Student: The target is an ArsR family transcriptional regulator from Halobacteria.

Target sequence: MSNQLPLRPSIEHTPQSRSALVLGDEESTAVLESLAPETARKILSTLADRPATASDVADRVDTSVQNAHYHLSKLRDADLVTDAGTWYSSKGKEMTVYALTSNRLELRIGTGESATSTPTDRLRAPNSPSCNTTGD

Starting minibinder: SRYRPFFDRLSRQLDDDDIDSFLNLAEDAIREGYNADAVEELLAEQNEDAYQVFKGMSPEEKEAFLELIREFRDEEDERDDD

Predicted starting complex, target first:
Amino acid sequence: MSNQLPLRPSIEHTPQSRSALVLGDEESTAVLESLAPETARKILSTLADRPATASDVADRVDTSVQNAHYHLSKLRDADLVTDAGTWYSSKGKEMTVYALTSNRLELRIGTGESATSTPTDRLRAPNSPSCNTTGD
Amino acid sequence: SRYRPFFDRLSRQLDDDDIDSFLNLAEDAIREGYNADAVEELLAEQNEDAYQVFKGMSPEEKEAFLELIREFRDEEDERDDD
Repeated sequence: MSNQLPLRPSIEHTPQSRSALVLGDEESTAVLESLAPETARKILSTLADRPATASDVADRVDTSVQNAHYHLSKLRDADLVTDAGTWYSSKGKEMTVYALTSNRLELRIGTGESATSTPTDRLRAPNSPSCNTTGD
Repeated sequence: SRYRPFFDRLSRQLDDDDIDSFLNLAEDAIREGYNADAVEELLAEQNEDAYQVFKGMSPEEKEAFLELIREFRDEEDERDDD
């Protein structure tokens, strides 16, 4: 068989679940910093449609390839993007294919028990759950 | 990854507009066949903050960074433009 370049083998990537991030942790800070630029968020939206190379992403987002590589690197370090495979250019150069690590990101403000429930439980005493029975 | 030291350095010291400007100027310089000294001079004229980051790199780091930009350009040139 003759060489088939460019070569774009099928990418089999299933997004994985990701545990919730707690706002204020170093991990959540890195994730939020990686998402702060509009370009980075556009890149994630592009990859939500399908896996893509940095060049494909750059074209769709209307930015330079080097800027796409910059943002993809930060998103990968934040574990929002992963290497899903390899495509080959018409000249045989390897091109990394990027995909979302997860299609869902959950952020929590605190643990829910120490930040919200404890003070609320103490403040609930004036309005007891039995206020209907108090028909005073 | 060999990109990480350079991108970490950029993100710690520059905002996104300065990073974009730096990367685009470096790509323009590579297209024109410029070396690291010429890139540094262009940055000094156009983006003082990016200039300080690039100037702070060792000669070996500057050359490694420009080689990464060449690889990105080669990737873009090999895209299906025809």

Tutor: All structures and binding changes here come from a computer model's predictions, and none is measured.

Student: What does D20N in the binder's second helix do?

Tutor: Predicted affinity is higher, so this variant becomes the template. The aspartate hydrogen-bonds to the target's N67, while the asparagine only rests against it. Since a bond is lost, the benefit may come from removing a charge that is costly to bury.

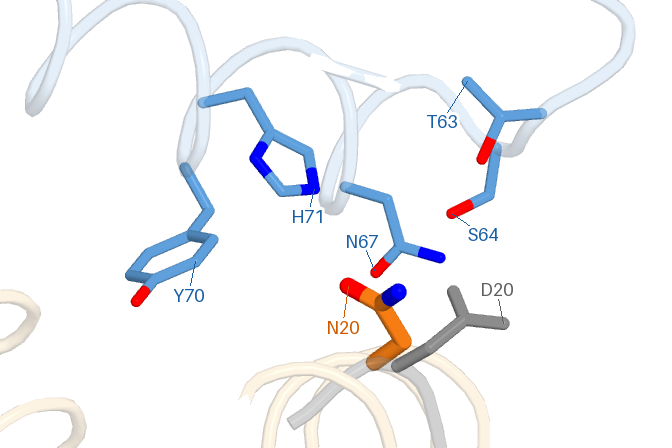
D20N near the target's T63, S64, N67, Y70 and H71, with the old side chain gray, the new one orange and target residues blue. The close-ups each come from a single predicted structure, whose polar contacts are dashed; the text counts only contacts that most of the models share.

Student: And I69Q, in the fifth helix?

Tutor: Predicted affinity is far lower, and the model cannot place the binder reliably. The isoleucine only grazes the target's Q66, so its contacts explain little. Its shape may help support the binder's own helices.

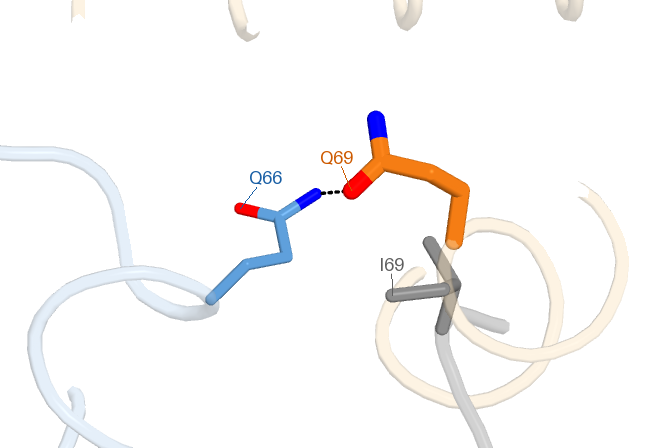
I69Q beside the target's Q66.

Student: What about F7Q, in the first helix?

Tutor: That gives much lower predicted affinity, with no dependable binding arrangement. The phenylalanine lies against the target's H69, Y70 and S73. A flexible, polar glutamine probably cannot replace a flat, nonpolar ring among those aromatic neighbors.

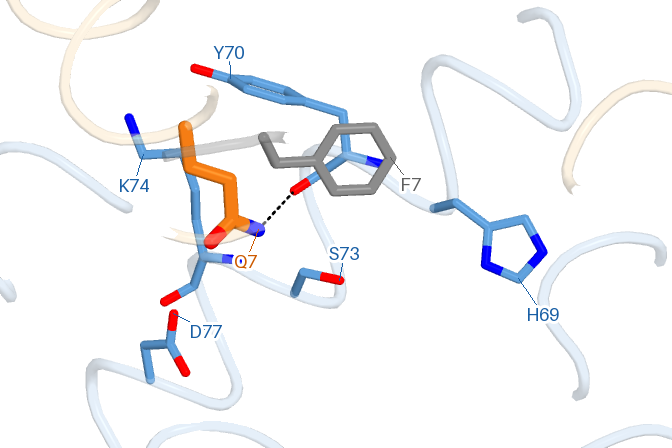
F7Q with the target's H69, Y70, S73, K74 and D77.

Student: How does E27S in the second helix fare?

Tutor: It has higher predicted affinity and is carried forward. The glutamate presses against the target's Q66, whereas serine hardly reaches it. Shortening the side chain may relieve crowding or remove an unpaired charge.

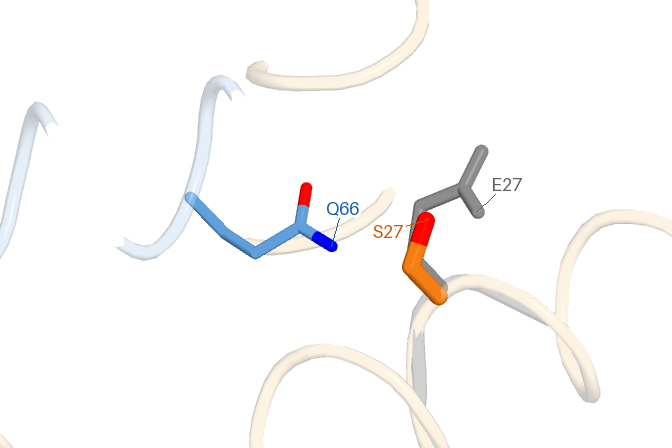
E27S next to the target's Q66.

Student: What happens with S11Y, in the first helix?

Tutor: Predicted affinity is lower, so serine stays. It hydrogen-bonds to the target's K74. Tyrosine instead meets P37, Y70 and H71 and bonds to N67 and H71. But the binder shifts, and its F7 leaves the target's H69 and S73, which probably costs more than the new contacts supply.

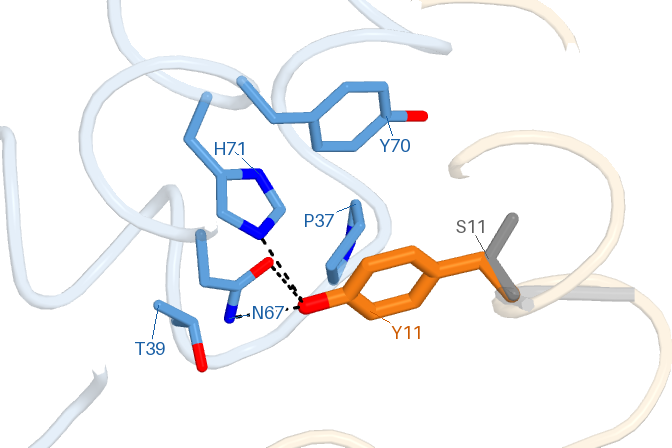
S11Y with the target's P37, T39, N67, Y70 and H71, the old binder overlaid on the new pose.

Student: And S11V together with L23H?

Tutor: The pair has far lower predicted affinity, and its placement is uncertain. Valine lacks the hydroxyl that bonds to the target's K74, and histidine puts a polar ring where the second helix's leucine meets Q66. Either could be responsible.

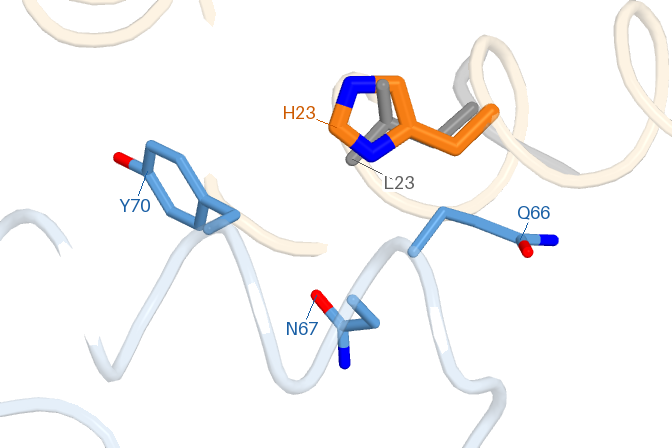
L23H near the target's Q66, N67 and Y70, the variant overlaid on the earlier pose.

Student: What about L23M alone?

Tutor: Predicted affinity is lower, and the template keeps leucine. Methionine retains the contact with the target's Q66 and adds N67, and the binder's N20 and I69 gain hydrogen bonds. However, the binder's N24 loses its bond to Q66. That loss, or methionine's flexibility, may outweigh the gains.

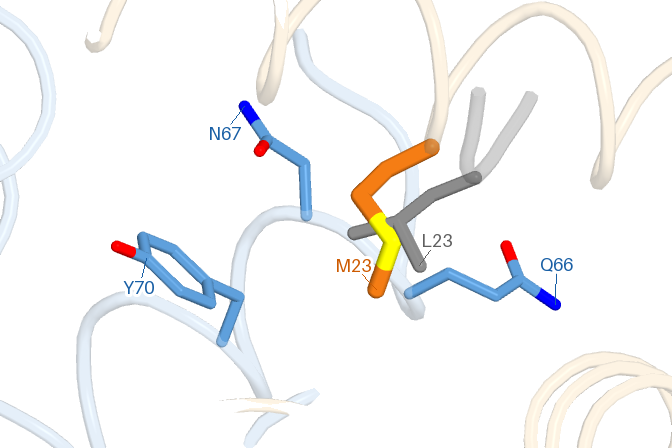
L23M with the target's Q66, N67 and Y70.

Student: How does I19L, in the second helix, compare?

Tutor: It leaves predicted affinity much lower, without a trustworthy complex. Isoleucine sits against the target's Y70. Leucine is similarly nonpolar but branches farther from the backbone, which suggests that shape matters here.

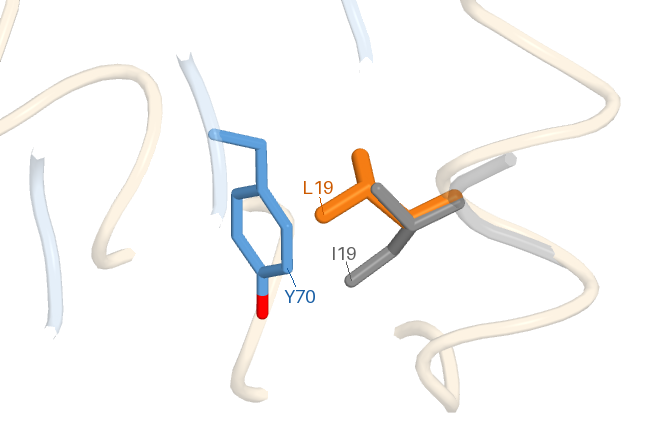
I19L beside the target's Y70, the variant overlaid on the earlier pose.

Student: What do N24D, I69H and D80I do together?

Tutor: Predicted affinity is far lower. Binder position 24 keeps its hydrogen bond to the target's S64 but trades Q66 for N67, while the new histidine leans on Q66. At the end of the fifth helix, isoleucine gives up the aspartate's bonds to the target's S90. No single mutation can be blamed.

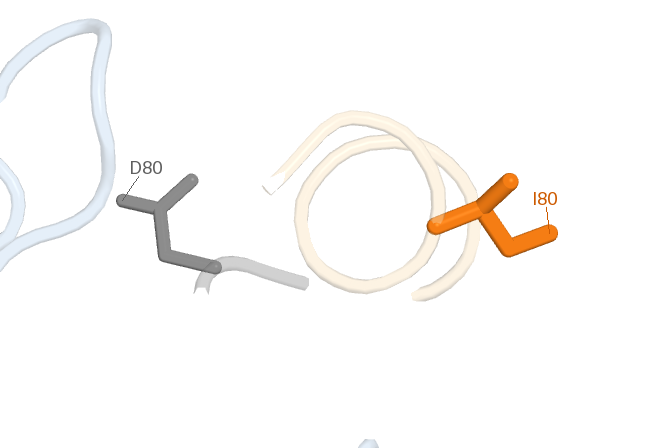
D80I, the old binder overlaid on the new pose, with no target residue close enough to draw.

Student: And I69L, E76Q and D82P?

Tutor: This variant has much lower predicted affinity, and the model finds no convincing fit. The binder's E76 normally touches the target's V65, while its terminal D82 has no lasting contact. Every replacement of the binder's I69 so far accompanies a large drop, though only glutamine appears alone.

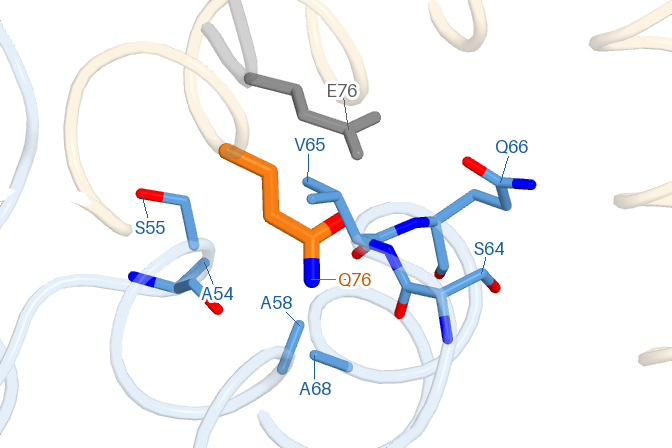
E76Q near the target's A54, S55, A58, S64, V65, Q66 and A68, the variant overlaid on the earlier pose.

Student: What about E71D with D82Q?

Tutor: Predicted affinity is higher, and both join the template. In the fifth helix, E71 only brushes the target's K93, but the shorter aspartate forms a salt bridge with it. The binder's E75 also gains contacts with the target's S55 and K93, while its D16 leaves P37. Position 82 stays unengaged, so the bridge is a plausible cause, though it is not isolated.

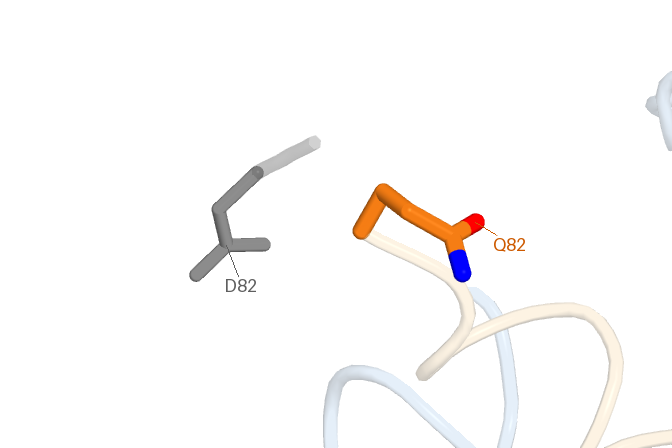
D82Q, the old binder overlaid on the new pose, with no target residue near enough to draw.

Student: How do D8R and D74E fare?

Tutor: Together they give higher predicted affinity and are kept. In the first helix, D8 sits near the target's equally negative D77, and arginine turns that repulsion into a salt bridge. In the fifth, D74 already touches the target's K93, and the longer glutamate adds a salt bridge. The binder's D16 also regains P37, and its N20 bonds to H71. Both mutations improve charge pairing, so either may contribute.

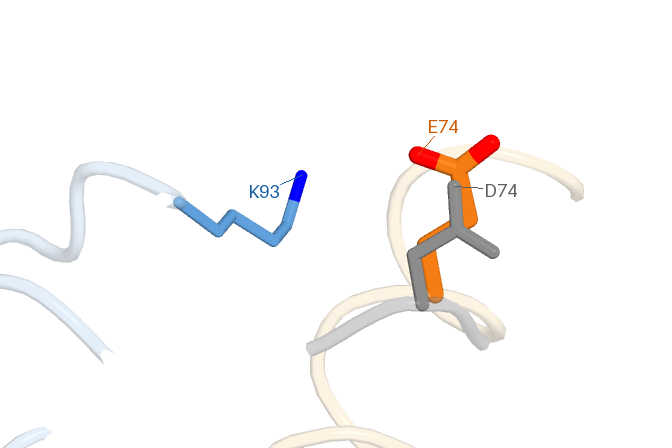
D74E beside the target's K93.

Student: What happens with I19V, A64F and R79A?

Tutor: Predicted affinity is higher, making this the template. Valine keeps isoleucine's branching near the backbone and its contact with the target's Y70. Position 64, in the fifth helix, has no lasting target contact either way. Farther along, alanine gives up arginine's backbone bond to the target's S55 and contact with D59, only skimming S55 and M95. Meanwhile the binder's Y3 gains hydrogen bonds to the target's H69 and Y98, and its R8 settles against D77. Those gains may help, but the credit cannot be divided.

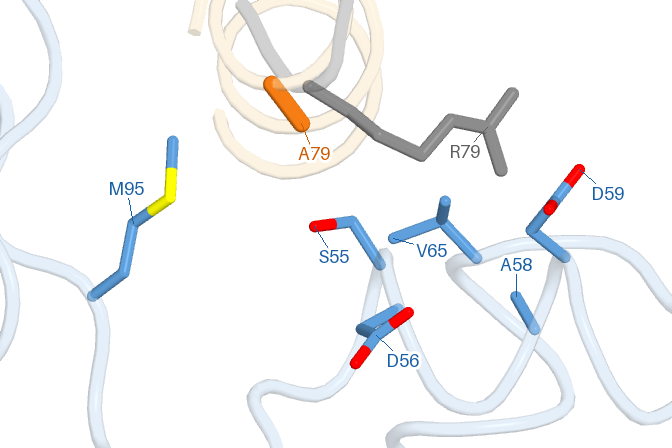
R79A with the target's S55, D56, A58, D59, V65 and M95.

Student: And R4G, V19Y and D81W?

Tutor: Predicted affinity is far lower, with no reliable docking. The mutations remove the binder's salt bridges from R4 to the target's D77 and from D81 to K91. They also put a large ring where valine meets the target's Y70. Any of these might do the damage.

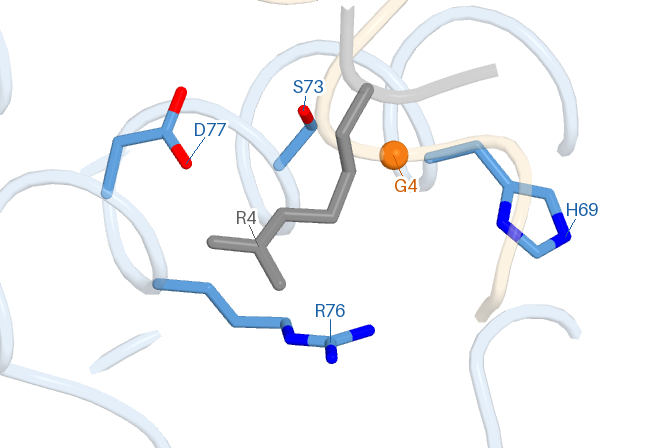
R4G near the target's H69, S73, R76 and D77, the variant overlaid on the earlier pose.

Student: What does S11P do?

Tutor: It yields much lower predicted affinity, and the binding mode becomes uncertain. In this template, serine touches the target's Y70 and bonds to K74. Proline lacks the hydroxyl and probably distorts the first helix as well.

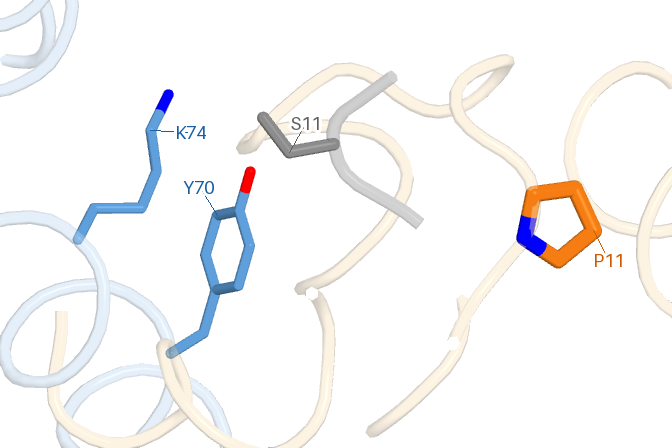
S11P with the target's Y70 and K74, the variant overlaid on the earlier pose.

Student: How about D16E with F72L?

Tutor: Predicted affinity is lower, so neither is kept. In the second helix, glutamate preserves aspartate's contacts with the target's P37 and Y70 and its salt bridge to K74, but loses the hydrogen bond to Y70. In the fifth, leucine still meets the target's Q66 and H69, with a smaller side chain. The binder's Y3 also loses its bonds to H69 and Y98, so the cost may be spread around.

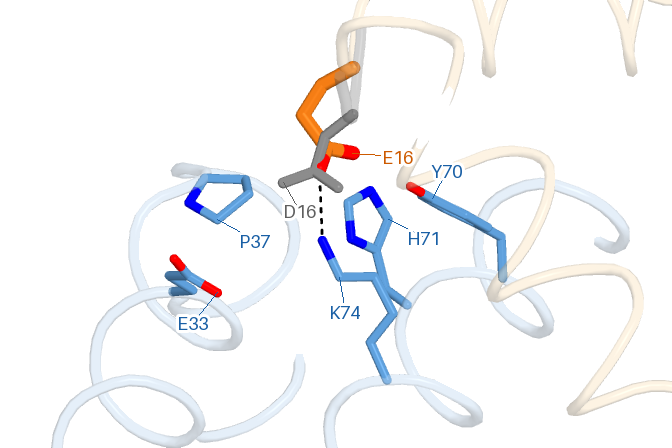
D16E with the target's E33, P37, Y70, H71 and K74.

Student: And P5G, in the first helix?

Tutor: Predicted affinity is essentially unchanged, and the template stays. Neither residue holds a contact with the target. The binder's R8 no longer lies closely against the target's D77, apparently at little cost.

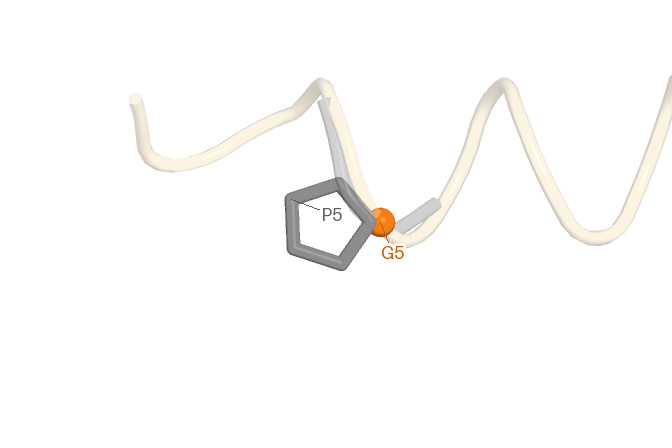
P5G, with no target residue close enough to draw.

Student: What about F7K with N20Y?

Tutor: That variant has far lower predicted affinity and no credible placement. Lysine removes the ring lying against the target's H69, Y70 and S73. Tyrosine adds bulk where asparagine touches the target's N67 and bonds to H71. Given F7Q, losing the ring could be enough, though N20Y may also hurt.

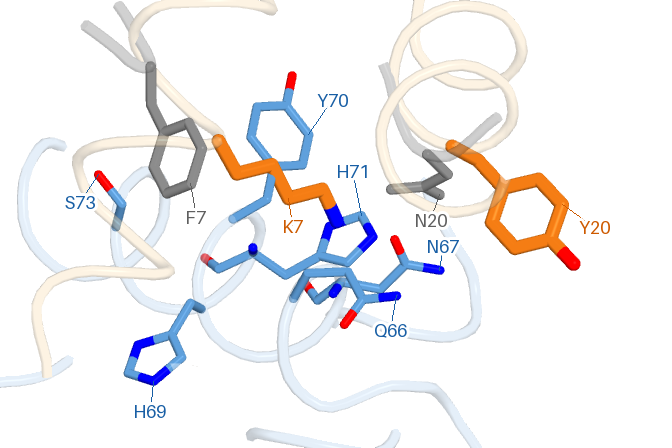
N20Y and F7K with the target's Q66, N67, H69, Y70, H71 and S73, the variant overlaid on the earlier pose.

Student: And P5G with D49A?

Tutor: Predicted affinity is about the same, so the template stands. Neither position 5 nor position 49, in the fourth helix, engages the target before or after, which fits the lack of effect.

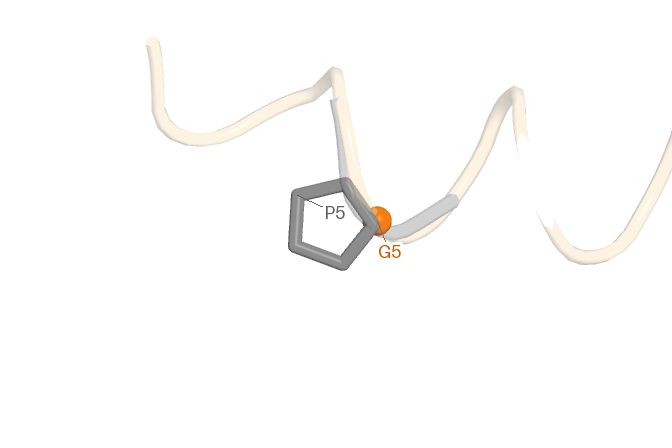
P5G, with no target residue within drawing range.

Student: Which design is best overall?

Tutor: The template carrying D8R, I19V, D20N, E27S, A64F, E71D, D74E, R79A and D82Q. Its predicted affinity is far higher than the starting design's, and the model is confident in its interface.

Final sequence: SRYRPFFRRLSRQLDDDDVNSFLNLASDAIREGYNADAVEELLAEQNEDAYQVFKGMSPEEKEFFLELIRDFREEEDEADDQ

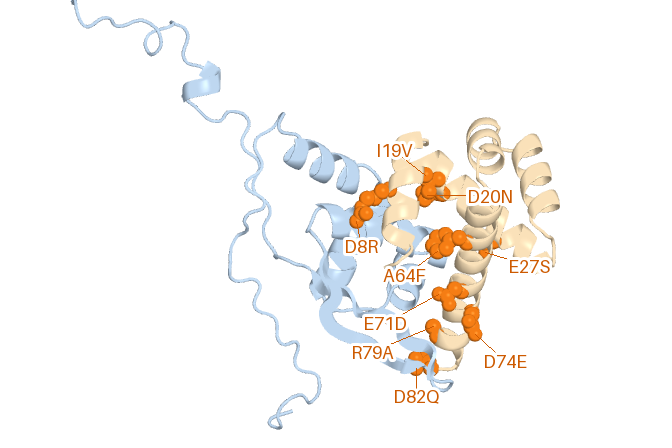
The final complex, with the target pale blue, the binder pale orange and side chains that differ from the start as orange spheres.

Student: What does this target want from a binder?

Tutor: The predictions favor close nonpolar contact with the target's helix around Q66, H69 and Y70. On the binder, that means an aromatic F7, leucine at 23, valine or isoleucine at 19, and probably F72. The binder's I69 seems worth preserving despite its minimal contact.

Around these, they favor compact polar residues: the binder's S11 and D16 toward the target's K74, neutral N20 toward N67 and H71, N24 toward S64 and Q66, and a small serine at 27. The binder's Y3 and E75 add hydrogen bonds to the target's H69.

At the edges, they favor complementary charges, though that evidence comes from combined mutations. The binder's R4 and R8 pair with the target's D77, its D71 and E74 with K93, and its D81 with K91.

They disfavor losing the ring at binder position 7, tyrosine or proline at 11, leucine at 19, methionine at 23 and glutamine at 69. Extra contacts can accompany lower predicted affinity, especially when they displace existing ones.